The target is importin subunit beta-3 from Coemansia, possibly a single domain of it: MSSYEQTAALLKGLMSNLMSTDNNVRSQAETALNSEWRDVQPQTLLGSLAFLVHRDNEATARAFAAVLLRRIAFQDVKAGDNKEDERTVWSLVPNGVHQAVKNELLGALKDETDRGTRHKLCDTISEITNNEGKNALVFSV

The starting binder is a nanobody (VHH) of 115 residues: QVQLQESGGGLVQAGGSLRLSCAVSGITVSDYSFYWYRQAPGKQRELVAIIFINGKTAYADSAKGRFTISRDNTKNTVYLQMDNLKPEDTAVYYCNALSTDDKYWGQGTQVTVSS

A model of the two together, with the target as the first chain:
Amino acid sequence: MSSYEQTAALLKGLMSNLMSTDNNVRSQAETALNSEWRDVQPQTLLGSLAFLVHRDNEATARAFAAVLLRRIAFQDVKAGDNKEDERTVWSLVPNGVHQAVKNELLGALKDETDRGTRHKLCDTISEITNNEGKNALVFSV
Amino acid sequence: QVQLQESGGGLVQAGGSLRLSCAVSGITVSDYSFYWYRQAPGKQRELVAIIFINGKTAYADSAKGRFTISRDNTKNTVYLQMDNLKPEDTAVYYCNALSTDDKYWGQGTQVTVSS
Repeated sequence: MSSYEQTAALLKGLMSNLMSTDNNVRSQAETALNSEWRDVQPQTLLGSLAFLVHRDNEATARAFAAVLLRRIAFQDVKAGDNKEDERTVWSLVPNGVHQAVKNELLGALKDETDRGTRHKLCDTISEITNNEGKNALVFSV
Repeated sequence: QVQLQESGGGLVQAGGSLRLSCAVSGITVSDYSFYWYRQAPGKQRELVAIIFINGKTAYADSAKGRFTISRDNTKNTVYLQMDNLKPEDTAVYYCNALSTDDKYWGQGTQVTVSS
């Protein structure tokens, strides 16, 4: 069992609360995502989201994971207070994580049959491609 | 002053059970989400179980089916029931309370599972 698969269930629980109509539930989930995942274990976060994009049984969860992956990966990470540091979460994780994410997304592109979910998946693949140049995803296939 | 005090750890044989408690003062447990983390020597801290503010729970796959997180609002306490324990569950277990504005940690309780 991959470490991404092992932690994906925890992350799916958090994602459910990120979609809550209750503002307090949603706000706490956003704080947790940032403080307990993005800031502490960004490698696990990106890998587990990619796992959910490809492997989760629910189309809504796959679609939301794709949107969340794109949003988190390309958030600016503030290293200080000035000069508007432009580093992204994607740039701060190792290349092995990039490859694992790309492999899951390409597998998801092959397997995904839900039209709405496929649209979100394609948006996420496009943003990764734009940030790394064209050959990143083409080369890995 | 906010305090989270873990207890209930100890030495147990593989296949055994332990119930960890996180006694909370200075805040109301129903206003917070609670997280149980564990850390084995030389390893990164890992998240094991969550109880969200709305009462929903989530578990790492390594804990699913064996561990149960719960809270008792009357006692202002969060629990982790751990069944069918394995040597790989050996770690210091920490409770963590989280809200939009605040994060609090307990000091940890040692769980040791012998073969």

The site is a helical surface of the target, running from Glu5 to Trp37. It offers nonpolar surface at Leu10, Gly13, Leu14, Val25 and Trp37, polar side chains such as Asn17 and Gln28, and the acidic Glu36. The nanobody meets it with its three binding loops (CDR1, CDR2 and CDR3) and part of its framework. Residues are numbered sequentially along each chain, not by an antibody scheme.

All structures and outcomes here are computed predictions, plausible but untested by experiment. Each mutant is made from the current lead, the best design so far, and compared with it.

## Mutant 1: Y35H

Tyr35, in the binder's CDR1, grazes the target's Leu14, Ala32 and Glu36. What does a histidine do in its place?

Prediction: The mutant is far inferior by the score, and the starting design remains the current lead. No reliable bound arrangement emerges. The smaller, more polar ring may leave unfilled a space that tyrosine occupies.

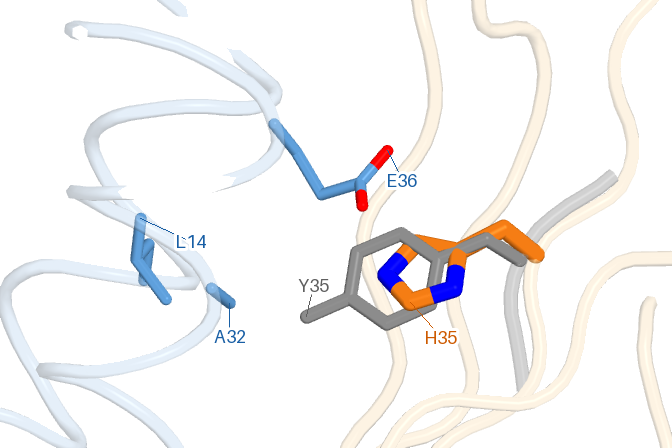
Y35H, with the old side chain in gray, the new one in orange, and the target's Leu14, Ala32 and Glu36 in blue. Here and below, any dashes link polar atoms that lie close in one sampled model; some don't hold up in repeat predictions, and the text doesn't count them.

## Mutant 2: Y59D

Tyr59 in CDR2 makes only light contact with the target's Ala9 and Leu10. How does the binder respond to an aspartate here?

Prediction: Predicted affinity is essentially unchanged, and the substitution is not kept. Asp59 brushes the same two residues. Elsewhere, binder Leu98 gains packing against target Glu36, while binder Asp31 and Asp61 lose contacts with target Gln28 and Met1, respectively. The ring at position 59 seems dispensable.

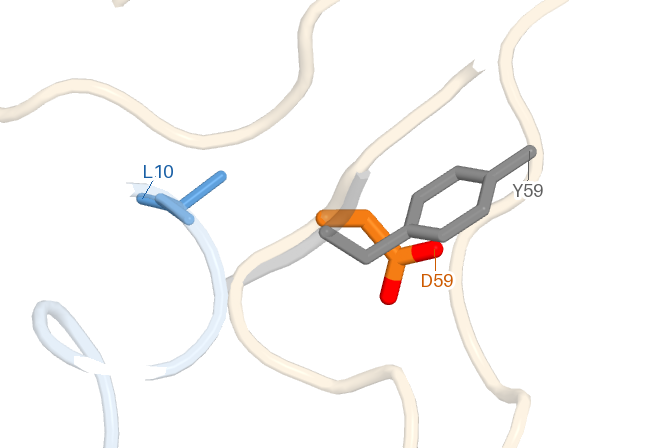
Y59D beside the target's Leu10.

## Mutant 3: F52L

Phe52 in CDR2 rests against the target's Gly13, Leu14 and Asn17. What happens when it becomes leucine?

Prediction: The substitution is expected to reduce affinity sharply and is dropped. The binder can no longer be placed with confidence. Glycine leaves a shallow opening on a helix, which a flat ring probably covers better than a branched side chain does.

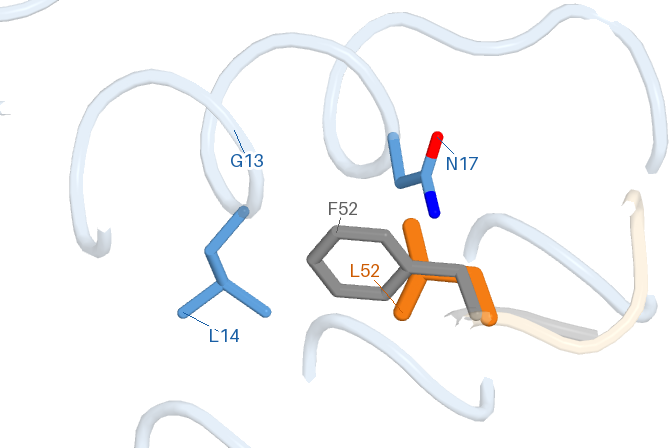
F52L laid onto the earlier design's pose, with the target's Gly13, Leu14 and Asn17.

## Mutant 4: F52N

The binder's Phe52, lying on target Gly13, Leu14 and Asn17, now becomes asparagine. What is the effect of a small amide?

Prediction: Predicted affinity is much lower, so phenylalanine stays. The binding geometry is uncertain. An amide could in principle pair with target Asn17, but it likely cannot replace the ring's broad nonpolar contact.

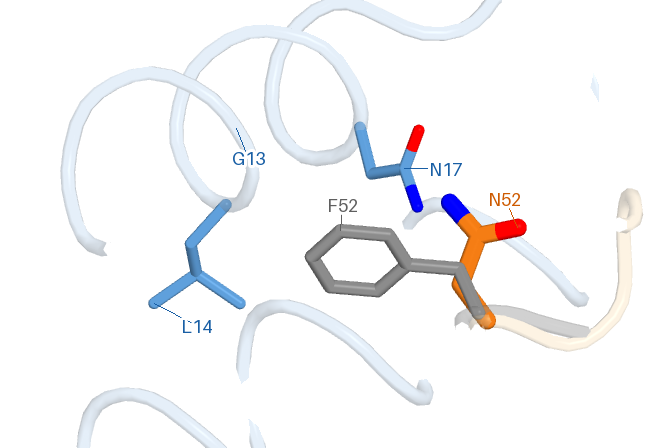
F52N superimposed on the earlier design's pose, near the target's Gly13, Leu14 and Asn17.

## Mutant 5: Y59F

The binder's Tyr59 skims the target's Ala9 and Leu10. What follows from changing it to phenylalanine, which removes only the hydroxyl?

Prediction: This mutant is superior by the score and becomes the current lead. Phe59 keeps the same faint contacts. Binder Leu98 gains packing against target Glu36, and binder Phe52 loses its packing against target Asn17. The Leu98 contact also appears with Y59D, to no benefit, so the contacts do not explain the gain.

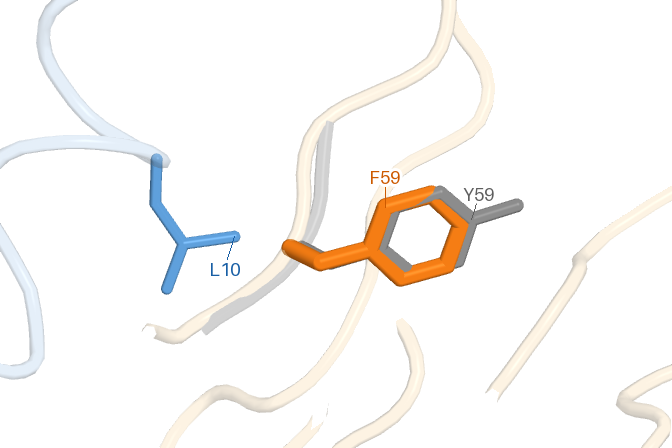
Y59F beside the target's Leu10.

## Mutant 6: Y35H

In the current lead, which carries Y59F, binder Tyr35 packs against target Glu36. How does histidine fare in this setting?

Prediction: Predicted affinity is lower, and tyrosine is retained. This time a bound arrangement is found, with His35 only grazing target Ala32 and Glu36. Binder Leu98 and Thr100 gain packing against target Thr31 and Ser27, respectively, but this apparently does not make up for the shorter reach of the ring.

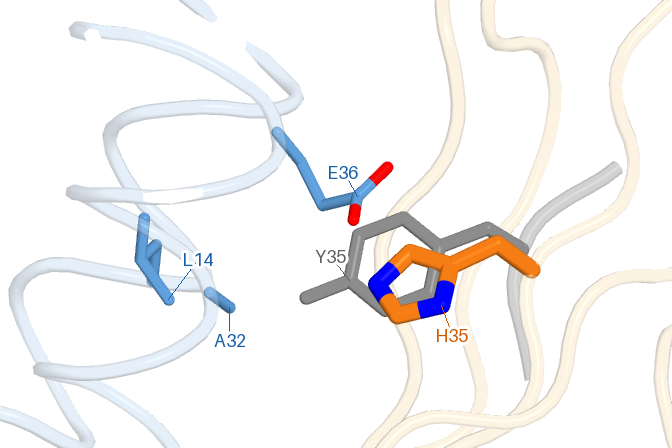
Y35H with the target's Leu14, Ala32 and Glu36.

## Mutant 7: Y32S

Tyr32 in CDR1 has only a glancing contact with the target's Gln28. What comes of replacing it with serine?

Prediction: By the score, the mutant is far inferior, and it is discarded. It has no dependable position on the target. So slight a contact hardly explains the loss; the ring may instead support the shape of the binder's loops.

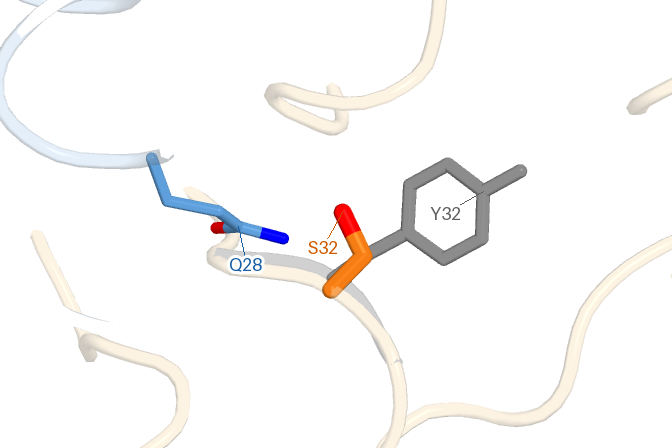
Y32S laid onto the earlier design's pose, with the target's Gln28.

## Mutant 8: F52D

The binder's Phe52 now covers the target's Gly13 and Leu14. What does aspartate do there?

Prediction: A large drop in affinity is expected, and the current lead stands. No convincing complex forms in the model. Besides removing the ring, the substitution would put a charge against nonpolar surface, where shedding its water is probably costly.

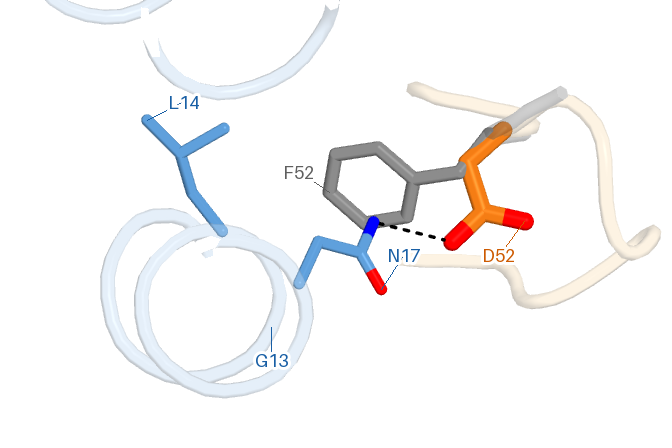
F52D with the target's Gly13, Leu14 and Asn17.

## Mutant 9: T100I

Thr100 in CDR3 lightly touches the target's Ser27, Gln28 and Thr31. How does isoleucine, also branched but nonpolar, compare?

Prediction: Isoleucine is far inferior by the score and is not carried forward. The binder's placement becomes unreliable. All three target neighbors are polar, so a small side chain with a hydroxyl may suit them better than a bulkier hydrocarbon.

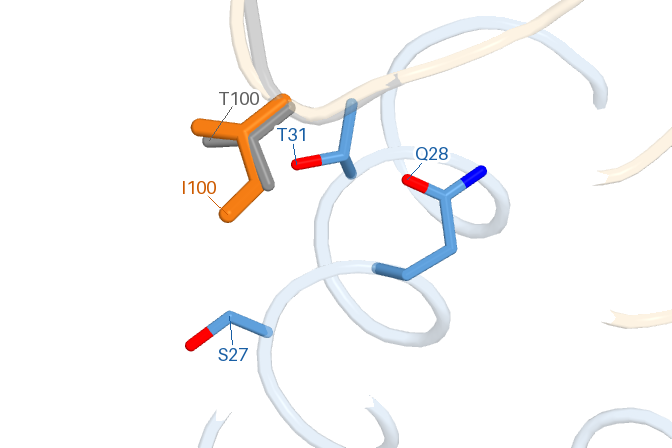
T100I with the target's Ser27, Gln28 and Thr31.

## Mutant 10: D101K

Asp101 in CDR3 has no consistent contact with the target. What results from reversing its charge with lysine?

Prediction: The substitution is expected to enhance affinity, and the current lead becomes Y59F + D101K. Lys101 makes no steady contact either, but its neighbor Thr100 now packs against target Ser27 and Gln28. The effect is probably indirect, through a shift of the loop or a better overall charge for a site with acidic residues.

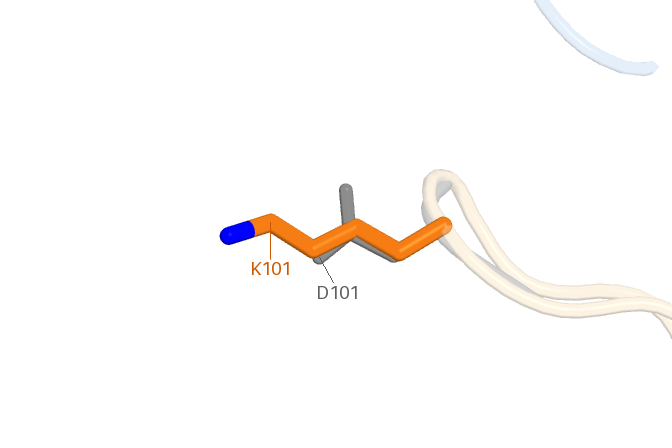
D101K, with no target residue close enough to be drawn.

## Mutant 11: F52V

The binder's Phe52 still sits over target Gly13 and Leu14. What is the outcome with valine, a compact hydrophobic residue?

Prediction: Predicted affinity is far lower, and the mutant is set aside. Its bound position is unresolved. Together with leucine, valine suggests that hydrophobicity alone is not enough, and that the ring's size and flatness matter.

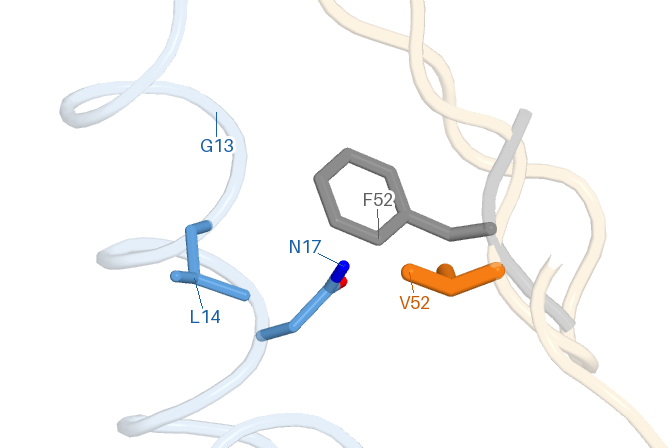
F52V with the target's Gly13, Leu14 and Asn17.

## Mutant 12: N96R

Asn96, at the start of CDR3, forms a hydrogen bond with the target's Glu36. What changes when it becomes arginine?

Prediction: Predicted affinity is higher, making Y59F + N96R + D101K the current lead. Arg96 packs against target Glu36 and forms a salt bridge with it, while binder Lys103 loses its own salt bridge to that residue. Arginine likely makes the better partner because it combines charge pairing with contact along its length.

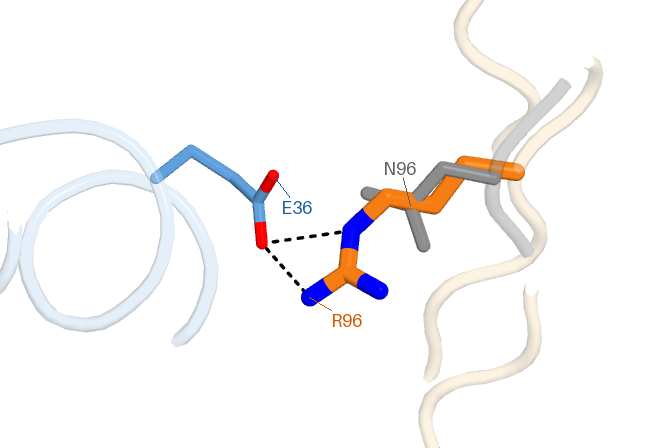
N96R beside the target's Glu36.

## Mutant 13: I53Y

Ile53 in CDR2 nestles against the target's Val25 and Gln28. What does tyrosine do at this position?

Prediction: The mutant is inferior by the score, so isoleucine stays. Tyr53 keeps both contacts and also reaches target Asn24, so lost contacts are not the explanation. The large, rigid ring may simply fit this spot less comfortably.

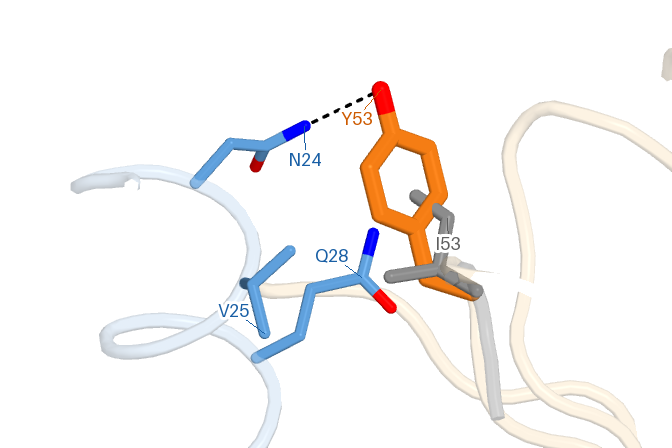
I53Y with the target's Asn24, Val25 and Gln28.

## Mutant 14: Y35R

The binder's Tyr35 lies against the target's Glu36. How does an arginine fare next to this acidic residue?

Prediction: It is expected to reduce affinity greatly and is rejected. No trustworthy binding mode is found. Target Glu36 already pairs with binder Arg96, so another positive charge may crowd the area. As with histidine, losing tyrosine's packing probably hurts too.

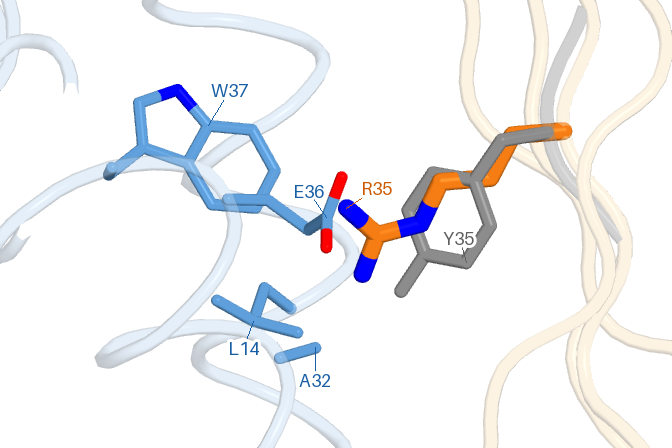
Y35R laid onto the earlier design's pose, with the target's Leu14, Ala32, Glu36 and Trp37.

## Mutant 15: T100R

In the current lead, binder Thr100 packs against target Ser27 and Gln28. What is the effect of a long, charged arginine?

Prediction: Predicted affinity is lower, and threonine is kept. Arg100 holds on to target Ser27 and adds a hydrogen bond involving the backbone with target Thr31, but loses the packing against Gln28. This result and T100I both suggest a position suited to a small polar residue.

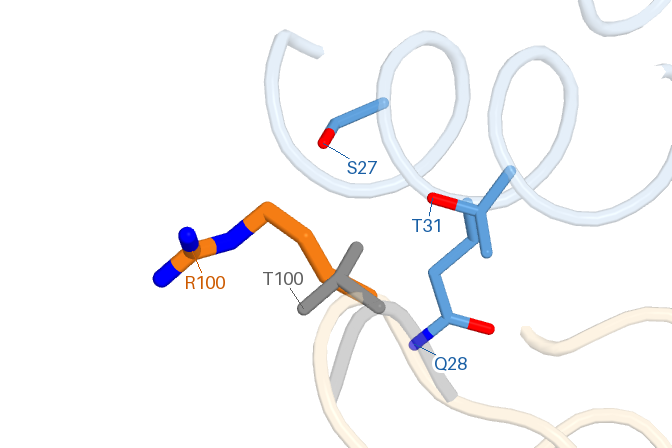
T100R with the target's Ser27, Gln28 and Thr31.

## Mutant 16: Y32Q

The binder's Tyr32 just reaches the target's Gln28. What happens with glutamine, which is polar and longer than serine?

Prediction: The score rates this mutant far inferior, and it is dropped. Gln32 still brushes target Gln28, but other contacts shift. Binder Ser33 switches to a backbone hydrogen bond with that residue, binder Leu98 packs against it, and binder Tyr37 gains a bond to the backbone of target Glu36. Binder Asn54 loses its hydrogen bond to target Asn17, and binder Thr100 its packing against target Ser27. Such scattered changes fit a role for Tyr32 in supporting the loops.

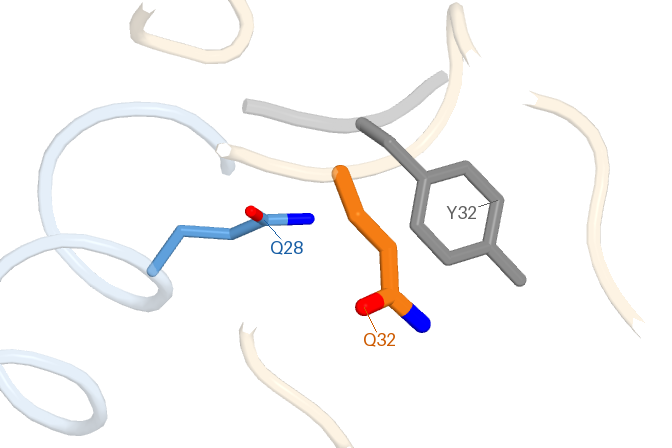
Y32Q beside the target's Gln28.

## Mutant 17: S99N

Ser99 in CDR3 makes faint contact with the target's Gln28 and Thr31. How does asparagine compare?

Prediction: The two are about level by the score, and the current lead keeps serine. Asn99 packs against target Gln28, but the closer contact appears to bring no net benefit.

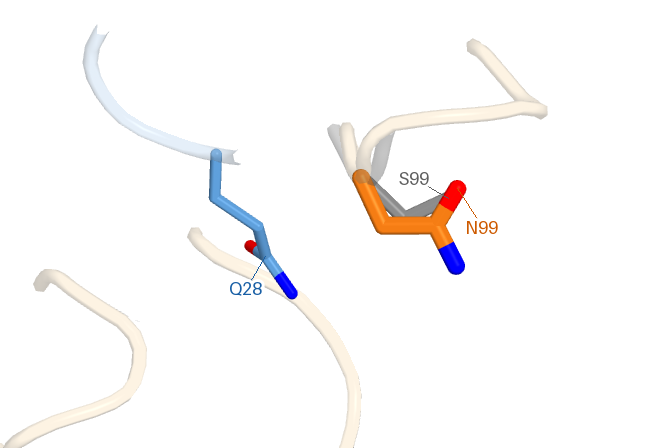
S99N beside the target's Gln28.

## The final design

The best design is Y59F + N96R + D101K, from mutant 12. It is far superior to the starting binder by the score, and its interface is predicted with confidence.

Its sequence is: QVQLQESGGGLVQAGGSLRLSCAVSGITVSDYSFYWYRQAPGKQRELVAIIFINGKTAFADSAKGRFTISRDNTKNTVYLQMDNLKPEDTAVYYCRALSTKDKYWGQGTQVTVSS

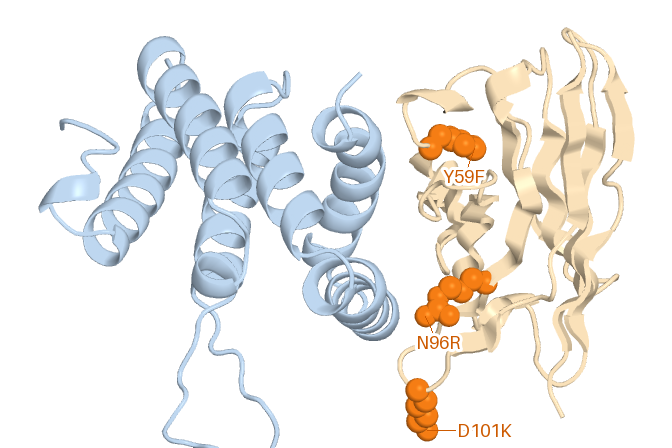
The whole final complex, with the target in pale blue, the binder in pale orange, and the side chains changed by Y59F + N96R + D101K as orange spheres.

## What this target wants

The predictions favor nonpolar cover for the target's hydrophobic surface. Binder position 52 appears to need a flat ring over target Gly13 and Leu14, and position 53 does better with isoleucine than tyrosine against target Val25. Binder Leu47, Ile50, Ala58 and Ala60 surround target Leu10, though none is varied here. Nearby, binder position 59 tolerates aspartate but does best with phenylalanine.

Around target Glu36, the favored arrangement is a salt bridge from binder Arg96 and packing from binder Tyr35, accompanied by the binder's Leu98 and a hydrogen bond from its Tyr37. The polar patch at target Ser27 and Gln28 suits the binder's small Thr100, with binder Asp31 and Ser33 supplying hydrogen bonds to Gln28. Two binder positions matter despite little or no contact: tyrosine is favored at 32, and lysine over aspartate at 101.

In the binder, the predictions argue against smaller nonaromatic residues at 32 and 52, histidine or arginine at 35, and added bulk at 53 and 100.